Substitutions in a nanobody against the toxin RelE

The target is the bacterial addiction module toxin RelE.

Target sequence: MEFIETPTFTRLILELLTDDEYRELQNLLIEDPERGEIIKGGGGIRKVRYALPGRGKSGGIRVIYYLVAKESQILMLLAYPKSRKDNLTDRETAILRSIVKEL

Starting nanobody (the binder, numbered sequentially along its chain): QVQLQESGGGLVQAGGSLRLSCAASERSIESLSVGWFRQAPGREREFLAQILALADDTYYAESVKDRTTISRDNAKNTVYLEMNNLNADDTGIYFCAAELLLKLRPGDEYDYWGQGTQVTVSS

Predicted complex (target, then binder):
Amino acid sequence: MEFIETPTFTRLILELLTDDEYRELQNLLIEDPERGEIIKGGGGIRKVRYALPGRGKSGGIRVIYYLVAKESQILMLLAYPKSRKDNLTDRETAILRSIVKEL
Amino acid sequence: QVQLQESGGGLVQAGGSLRLSCAASERSIESLSVGWFRQAPGREREFLAQILALADDTYYAESVKDRTTISRDNAKNTVYLEMNNLNADDTGIYFCAAELLLKLRPGDEYDYWGQGTQVTVSS
């Protein structure tokens, strides 16, 4: 399984997770690549929740990713803390759909 | 194939403010991470500010963070740089640069650069 990060994801994840926490997230996706729920209107993008128990009730993050099953690849698109928002807007979803559609 | 056009440069008095525009074509500004840079005569190009693709997260160089704001207007497909309390050290050519949300090669290099706009601060 290969993880491919957008530049935006790379910058955001460095501020959200330690290296060990990110490795754990990657392992969860290796075990079950379809763990995240399909985002309606996103052309196959998924949202997975990753909890951070030591950081209180709002310590979790959301990761937006795309599974390229035929290539054994996971495209890591966006990450953000739950305290910031839980769901993408329709516009954000449409932009990500257009990006993954070019794949 | 993104083209960037800076505007808003010129002569500004010390203590004044500037507002630069970076208009993008061929692609939505929301799918681009945009950075502002400047180059004073005889110096290397200096990072000033960045706004991430899709995310509204912004990052600033420490030397200017207290007087600088980067923002994005999706309707105008434009990113702005505002800087207050200008001094002579702010004189230089200001560039915007863009990085695609999805790119196939590793690295932090910006893929597209504008031509630059001159800012001159006088006393």
């Amino acid at each position: 399984m290969e993880f491919i990060e957008t530049p935006t994801f790379t910058r955001l994840i460095l501020e959200l997770l330690t290296d060990d926490e990110y490795r754990e997230l990657q392992n969860l996706l290796i075990e079950d690549p379809e763990r995240g729920e399909i985002i309606k209107g996103g052309g196959g993008i998924r949202k997975v929740r990753y909890a951070l128990p030591g950081r209180g009730k709002s310590g979790g993050i959301r990761v937006i990713y795309y599974l390229v099953a035929k290539e054994s690849q996971i495209l890591m698109l966006l990450a953000y803390p739950k305290s910031r928002k839980d769901n993408l807007t329709d516009r954000e979803t449409a932009i990500l759909r257009s990006i993954v559609k070019e794949l | 194939q993104v083209q960037l056009q800076e505007s808003g440069g010129g002569l500004v008095q010390a203590g004044g403010s500037l507002r630069l525009s970076c208009a993008a074509s061929e692609r939505s500004i929301e799918s681009l991470s945009v950075g502002w840079f400047r180059q004073a005569p005889g110096r290397e190009r200096e990072f000033l500010a960045q706004i991430l693709a899709l995310a509204d997260d912004t990052y600033y160089a420490e030397s200017v963070k207290d007087r600088t704001t980067i923002s994005r207007d999706n309707a105008k497909n434009t990113v702005y740089l505002e800087m207050n309390n200008l001094n002579a050290d702010d004189t230089g050519i200001y560039f915007c640069a863009a990085e695609l949300l999805l790119k196939l090669r590793p690295g932090d290099e910006y893929d597209y650069w504008g031509q630059g706009t001159q800012v001159t601060v006088s006393s």

Every structure here is computed, and every statement about binding comes from a prediction of the interface rather than a measurement.

Mutant 1. The binder takes Asp57 to Ser in CDR2, with Leu100 to Phe and Leu102 to Val in CDR3. Asp57 rests on target Leu12 and forms a salt bridge with target Arg84, Leu100 grazes target Pro7, and Leu102 meets target Ile99 and Leu103. Here the substitutions lower predicted binding, so the starting design remains the running best. Ser57 loses the salt bridge, Phe100 adds nothing, and Val102 no longer reaches target Leu103. The shortened side chains probably leave the interface less well filled.

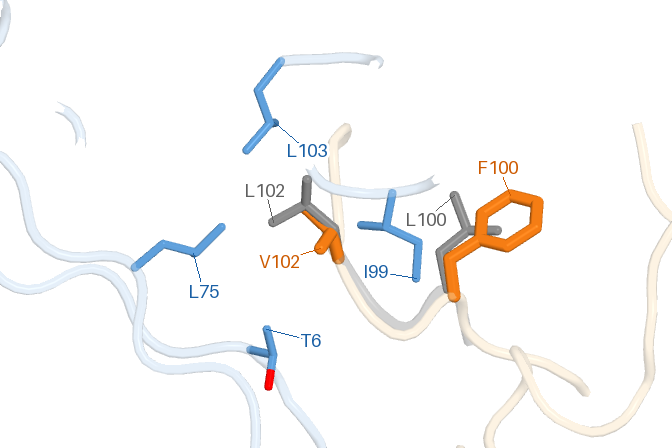
Leu102 to Val and Leu100 to Phe, with old side chains in gray, new ones in orange, and target Thr6, Leu75, Ile99 and Leu103 in blue. Only one of the repeated predictions is pictured each time, with dashes for its possible hydrogen bonds; some don't hold up in repeat predictions, and the text doesn't count them.

Mutant 2. CDR2 takes Ala55 to Trp and Tyr59 to Glu. Ala55 skims target Thr8, Leu12 and Leu78, while Tyr59 lies against target Arg11 and hydrogen-bonds to target Glu15. As a variant of the running best, this is a weaker predicted binder. Trp55 gains contacts, including target Tyr80 and Arg84, but Glu59 makes no lasting ones. A carboxylate near target Glu15 may be repelled, and the bulky Trp may displace the loop.

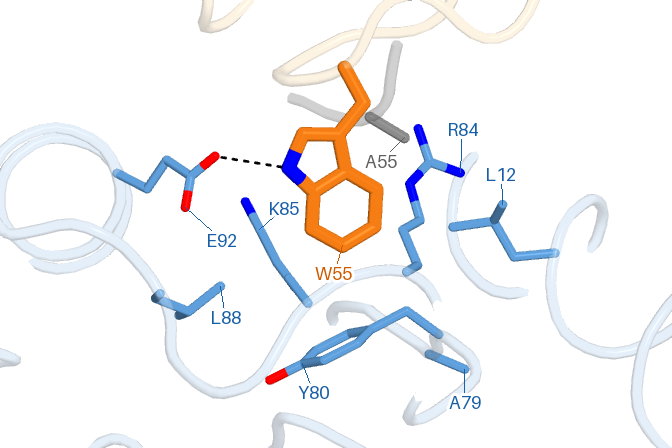
Ala55 to Trp, with target Leu12, Tyr80, Arg84, Lys85 and Glu92.

Mutant 3. The substitutions are Ser33 to Met in CDR1 and Leu52 to Ala in CDR2. Ser33 brushes target Thr8, and Leu52 sits against target Thr8, Arg11 and Leu12. The pair — predicted call: much worse. The binder can no longer be placed reliably. Ala may leave a hollow against this target helix, or Met may crowd it.

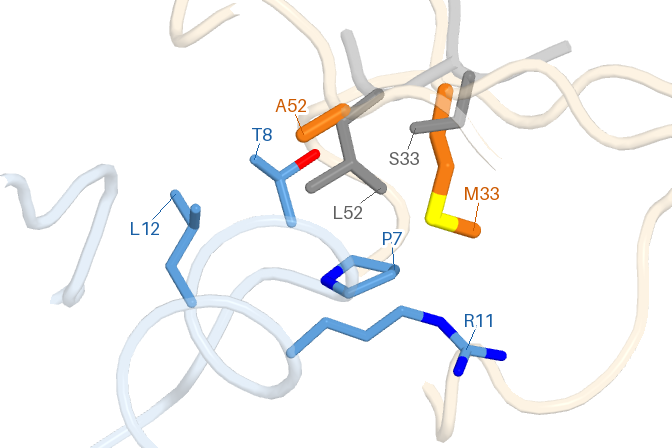
Leu52 to Ala and Ser33 to Met, with target Pro7, Thr8, Arg11 and Leu12.

Mutant 4. CDR2 takes Asp56 to Gln and Asp57 to Met. Asp56 has no lasting partner, while Asp57 pairs with target Arg84 but lies near the like-charged target Glu15. Here the substitutions reduce predicted binding. Met57 touches target Leu12 and Arg84, and Gln56 makes a backbone hydrogen bond with that arginine. Removing both neighboring acids leaves it without a nearby countercharge, which may explain the loss.

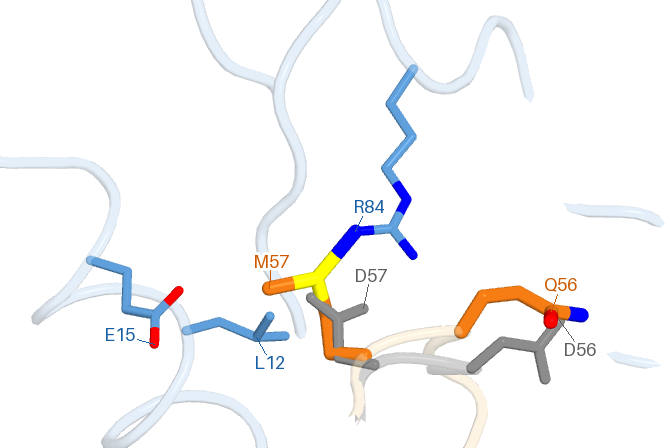
Asp57 to Met and Asp56 to Gln, with target Leu12, Glu15 and Arg84.

Mutant 5. CDR3 takes Leu101 to Phe and Glu109 to Asp. Leu101 touches target Thr6 and Ile99, and Glu109 has no stable contact. As a variant of the running best, this is a much stronger predicted binder, and both substitutions are carried forward. Phe101 keeps the old contacts and adds target Thr8, Leu77, Leu78 and Leu96, while Asp109 still makes none. The ring plausibly fills a hydrophobic pocket between the target's strand and helices, although it is not tested alone.

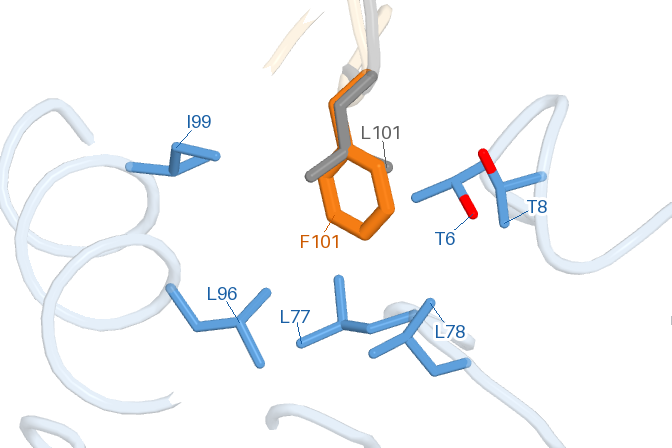
Leu101 to Phe, with target Thr6, Thr8, Leu77, Leu78, Leu96 and Ile99.

Mutant 6. CDR2 takes Leu54 to Arg and Ala55 to Gly. Leu54 nestles among target Leu78, Ile95 and Leu96, and Ala55 lightly touches target Thr8 and Leu12. The pair — predicted call: much worse, leaving mutant 5 as the running best. No dependable binding arrangement emerges. Burying a charge among nonpolar side chains is probably costly, and Gly may loosen the loop.

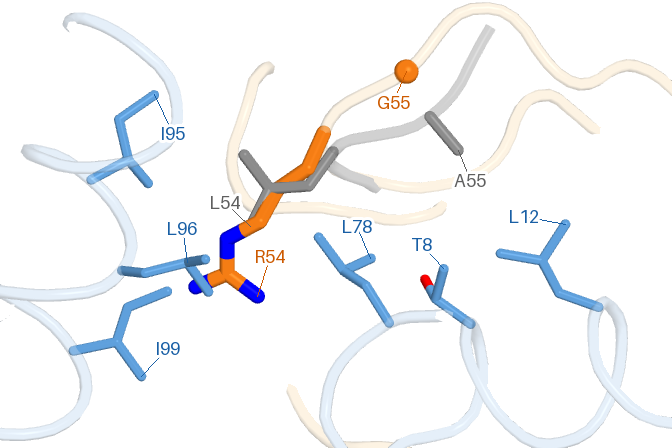
Leu54 to Arg and Ala55 to Gly, overlaid on the earlier pose, with target Leu12, Leu78, Ile95 and Leu96.

Mutant 7. The binder takes Leu52 to Ile, Glu99 to Arg in CDR3, and Asp109 back to Glu. Leu52 covers target Thr8, Arg11 and Leu12, Glu99 touches target Pro7, and Asp109 has no partner. Here the substitutions sharply lower predicted binding. Ile52 retains only target Thr8, while the other two positions show no change in contacts. Branching close to the backbone may fit poorly at 52, and Arg99 may be unwelcome near target Arg11.

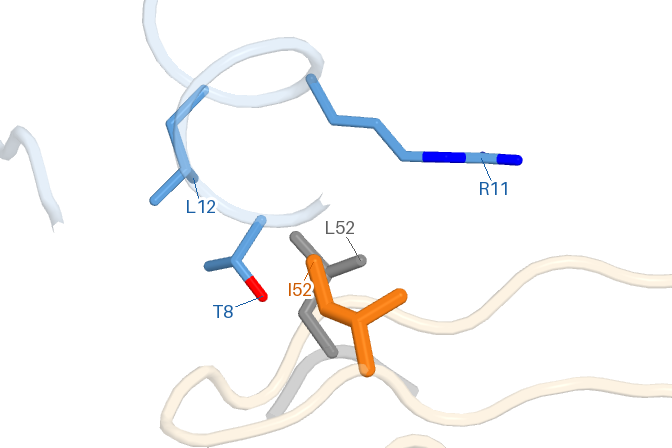
Leu52 to Ile, with target Thr8, Arg11 and Leu12.

Mutant 8. CDR3 takes Phe101 to Arg, Leu102 to Phe and Leu104 to Pro. Phe101 occupies the pocket, Leu102 meets target Leu75, Ile99 and Leu103, and Leu104 also touches target Leu103. As a variant of the running best, this is a far weaker predicted binder. Arg101 leaves the pocket and merely grazes target Glu5 and Pro7. Phe102 spreads onto target Ile4, Thr6 and Leu77, and Pro104 makes only faint contact. The extra packing apparently cannot compensate for a rearranged loop.

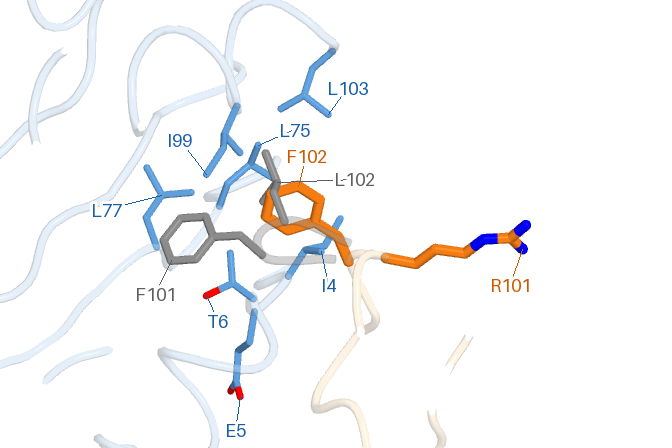
Leu102 to Phe and Phe101 to Arg, with the old binder overlaid on the new pose, beside target Ile4, Glu5, Leu77 and Ile99.

Mutant 9. The substitutions are Leu54 to Asp and Phe101 to Tyr, at binder positions that both touch target Leu78 and Leu96. The pair — predicted call: much worse. The binder's position becomes uncertain. Each substitution brings polar oxygen into a hydrophobic patch, where shedding water is likely to be expensive.

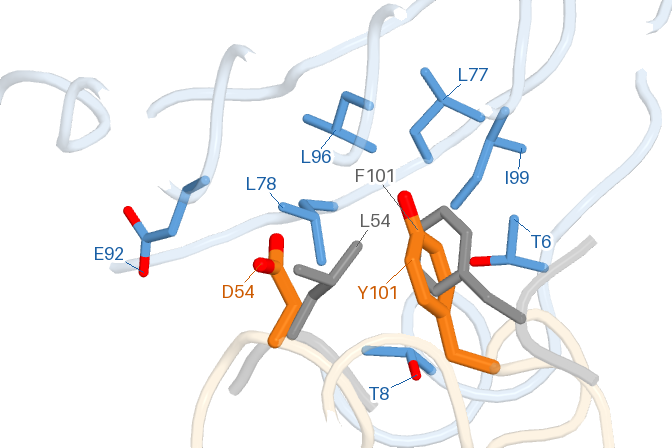
Phe101 to Tyr and Leu54 to Asp, overlaid on the earlier pose, with target Leu77, Leu78, Glu92 and Leu96.

Mutant 10. The binder takes Ser31 to His in CDR1 and Tyr59 to Met. Ser31 skims target Ile95 and Ile99, and Tyr59 hydrogen-bonds to target Glu15. Here the substitutions greatly reduce predicted binding. His31 settles against target Ile95, and Met59 touches target Arg11 but loses Glu15. The missing hydroxyl may matter, though the contacts do not explain so large a drop.

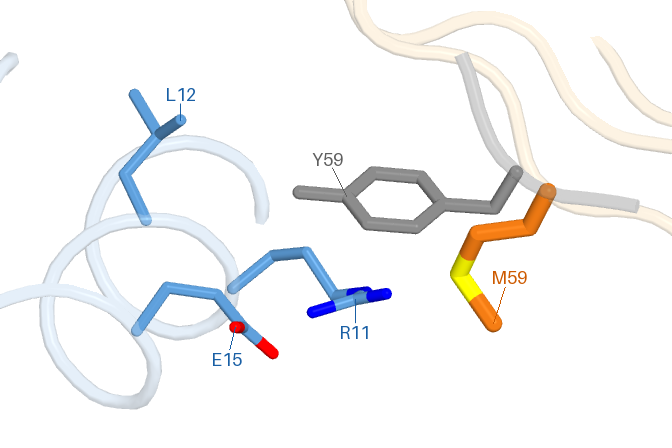
Tyr59 to Met, with target Arg11, Leu12 and Glu15.

Mutant 11. The substitutions are Glu30 to Ile in CDR1 and Phe101 to Val. Glu30 lies against target Ile95 and forms a salt bridge with target Arg91, while Phe101 fills the pocket. As a variant of the running best, this is a much weaker predicted binder. The modelled complex is unreliable. Ile cannot keep the salt bridge and Val is probably too short for the pocket, so either could be responsible.

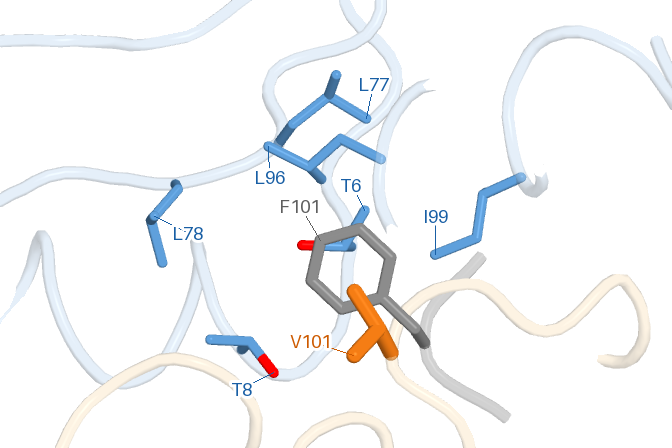
Phe101 to Val, with target Thr6, Leu77, Leu78, Leu96 and Ile99.

Mutant 12. The binder takes Leu52 to Val and Phe101 to Met. The old residues both touch target Thr8, with Leu52 extending to target Leu12 and Phe101 to target Leu96. The pair — predicted call: much worse. No trustworthy placement is found. Both replacements are hydrophobic, which suggests that shape matters as well as nonpolar character.

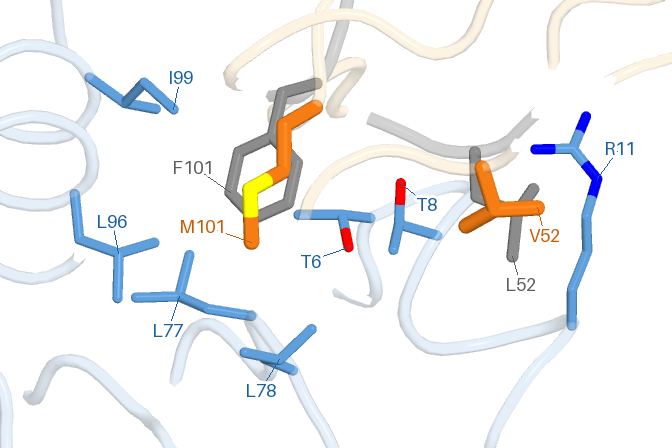
Phe101 to Met and Leu52 to Val, with target Thr8, Arg11, Leu77 and Leu96.

Mutant 13. The substitutions are Asp57 to Asn, Glu99 to Gln and Phe101 to Gly. Asp57 pairs with target Arg84, Glu99 touches target Pro7, and Phe101 sits in the pocket. Here the substitutions lower predicted binding. Asn57 hydrogen-bonds to target Glu15 and Arg84, and Gln99 keeps its contact. Gly101 gives up the pocket but hydrogen-bonds through its backbone to target Thr8. These new bonds may explain why the loss is smaller than in other mutants that replace Phe101.

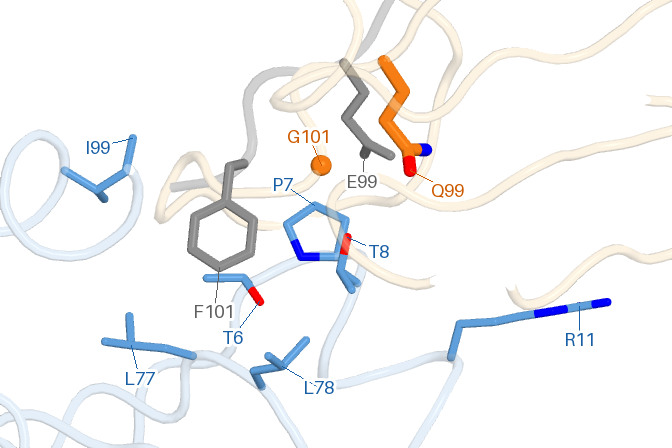
Phe101 to Gly and Glu99 to Gln, with target Pro7, Thr8, Arg11 and Leu77.

Mutant 14. CDR2 takes Leu52 to Tyr and Leu54 to Val. Leu52 meets target Thr8, Arg11 and Leu12, and Leu54 meets target Leu78, Ile95 and Leu96. As a variant of the running best, this is a weaker predicted binder. Tyr52 loses target Leu12, Val54 keeps only target Leu78, and binder Tyr59 parts from target Glu15. Val seems too short to span its patch, and the new ring may shift the loop.

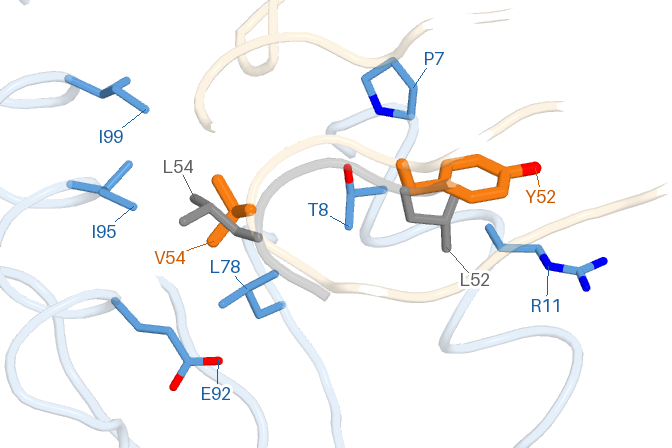
Leu54 to Val and Leu52 to Tyr, with target Thr8, Arg11, Leu78 and Ile95.

Mutant 15. The binder takes Leu54 to Ile and Leu104 to Met. Leu54 spans target Leu78, Ile95 and Leu96, and Leu104 touches target Leu103. The pair — predicted call: about the same, so mutant 5 stays the running best. Ile54 preserves those contacts and adds target Glu92, while Met104 makes only glancing ones. Position 54 appears to accept another hydrophobic residue of Leu's size. Binder Tyr59 loses its hydrogen bond to target Glu15, so that bond alone seems dispensable.

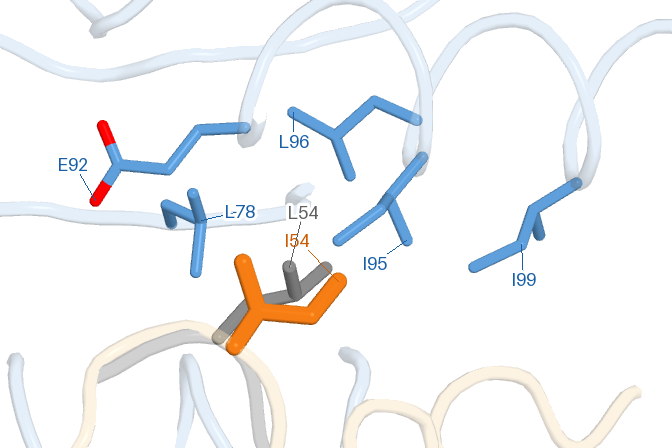
Leu54 to Ile, with target Leu78, Glu92, Ile95, Leu96 and Ile99.

Mutant 16. The substitutions are Asp57 to Asn, Glu99 to Met and Leu104 to Arg. Asp57 touches target Leu12 and lies between target Arg84 and Glu15, Glu99 meets target Pro7, and Leu104 meets target Leu103. Here the substitutions raise predicted binding, and all are carried into the new running best. Asn57 keeps target Leu12, Met99 keeps target Pro7, and Arg104 has no stable partner. Asn may relieve repulsion from target Glu15 while binder Asp56 pairs with target Arg84, and Met may suit the nonpolar proline. Their separate contributions are unresolved.

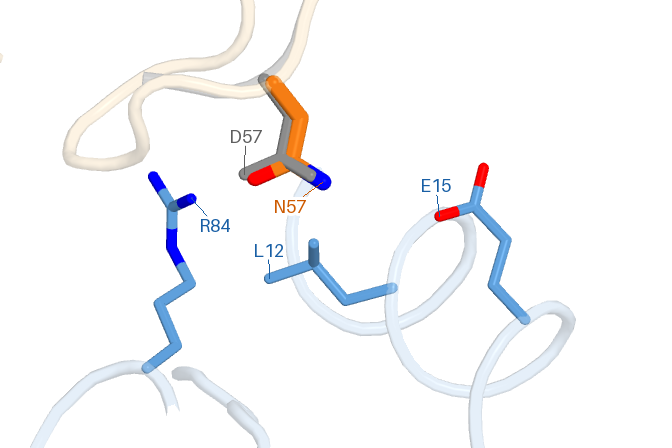
Asp57 to Asn, with target Leu12, Glu15 and Arg84.

Mutant 17. CDR2 takes Leu52 to Asp and Ala53 to Tyr. Leu52 rests on target Thr8, Arg11 and Leu12, and the Ala53 backbone hydrogen-bonds to target Thr8. As a variant of the running best, this is a far weaker predicted binder. Its placement is too uncertain to read contacts from. Asp probably cannot replace the nonpolar packing, and Tyr may be too bulky so close to the target.

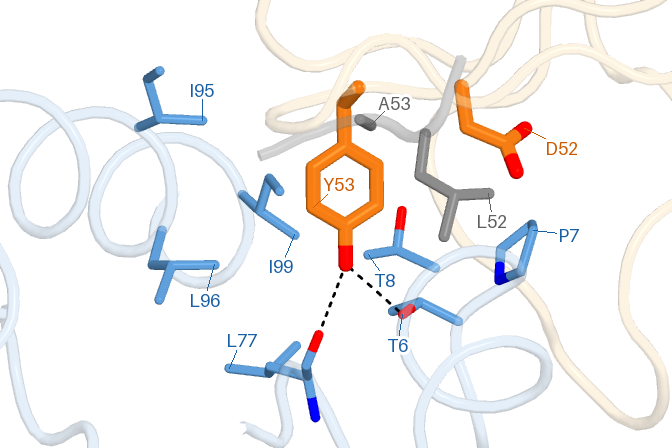
Ala53 to Tyr and Leu52 to Asp, with target Thr6, Pro7, Thr8 and Leu96.

Mutant 18. The binder takes Glu30 to Trp and Phe101 to Tyr. Glu30 pairs with target Arg91, and Phe101 fills the pocket. The pair — predicted call: much worse. Trp30 lies against target Arg91, Glu92 and Ile95 without a salt bridge. Tyr101 hydrogen-bonds to the backbone of target Leu77, but both it and binder Leu54 lose target Leu78. The new bond apparently does not repay the disturbed packing and lost charge pair.

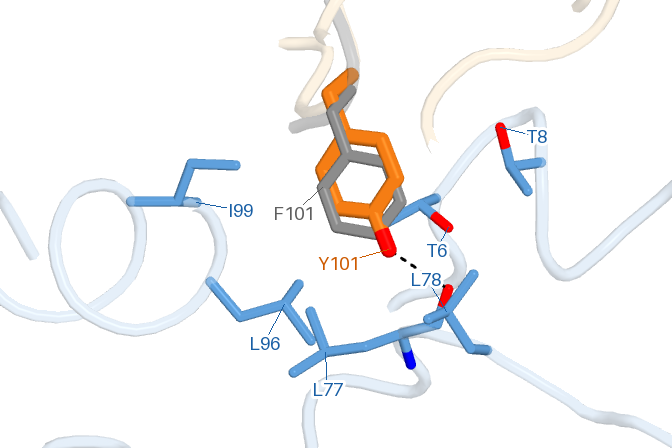
Phe101 to Tyr, with target Thr8, Leu77, Leu78, Leu96 and Ile99.

The overall best is mutant 16, predicted to bind far better than the start, with a confidently modelled interface. It carries Asp57 to Asn, Glu99 to Met, Leu101 to Phe, Leu104 to Arg and Glu109 to Asp.

Final sequence: QVQLQESGGGLVQAGGSLRLSCAASERSIESLSVGWFRQAPGREREFLAQILALADNTYYAESVKDRTTISRDNAKNTVYLEMNNLNADDTGIYFCAAMLFLKRRPGDDYDYWGQGTQVTVSS

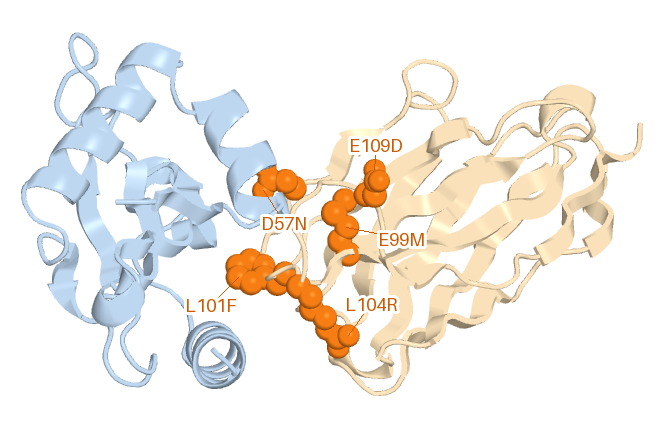
The final complex, with the target in pale blue, the binder in pale orange, and side chains that differ from the start as orange spheres.

Against RelE, the predictions favor a closely fitted hydrophobic core, with the caution that every substitution is tested in combination. They favor binder Phe101 in the pocket lined by target Leu77, Leu78, Leu96 and Ile99, and Leu or Ile at binder position 54 against target Leu78, Ile95 and Leu96. Binder Leu52 and a small residue at 53 suit the helix around target Thr8, and binder Leu102 covers target Leu75, Ile99 and Leu103.

Around that core, they favor binder Glu30 facing target Arg91, Tyr59 beside target Arg11 and Glu15, and Met99 on target Pro7. A neutral Asn at binder position 57 does well with Asp56 retained for target Arg84. They disfavor charges at binder positions 52, 54 and 101, shortening the core side chains, adding a hydroxyl to Phe101, and trading the Glu30 salt bridge for bulk.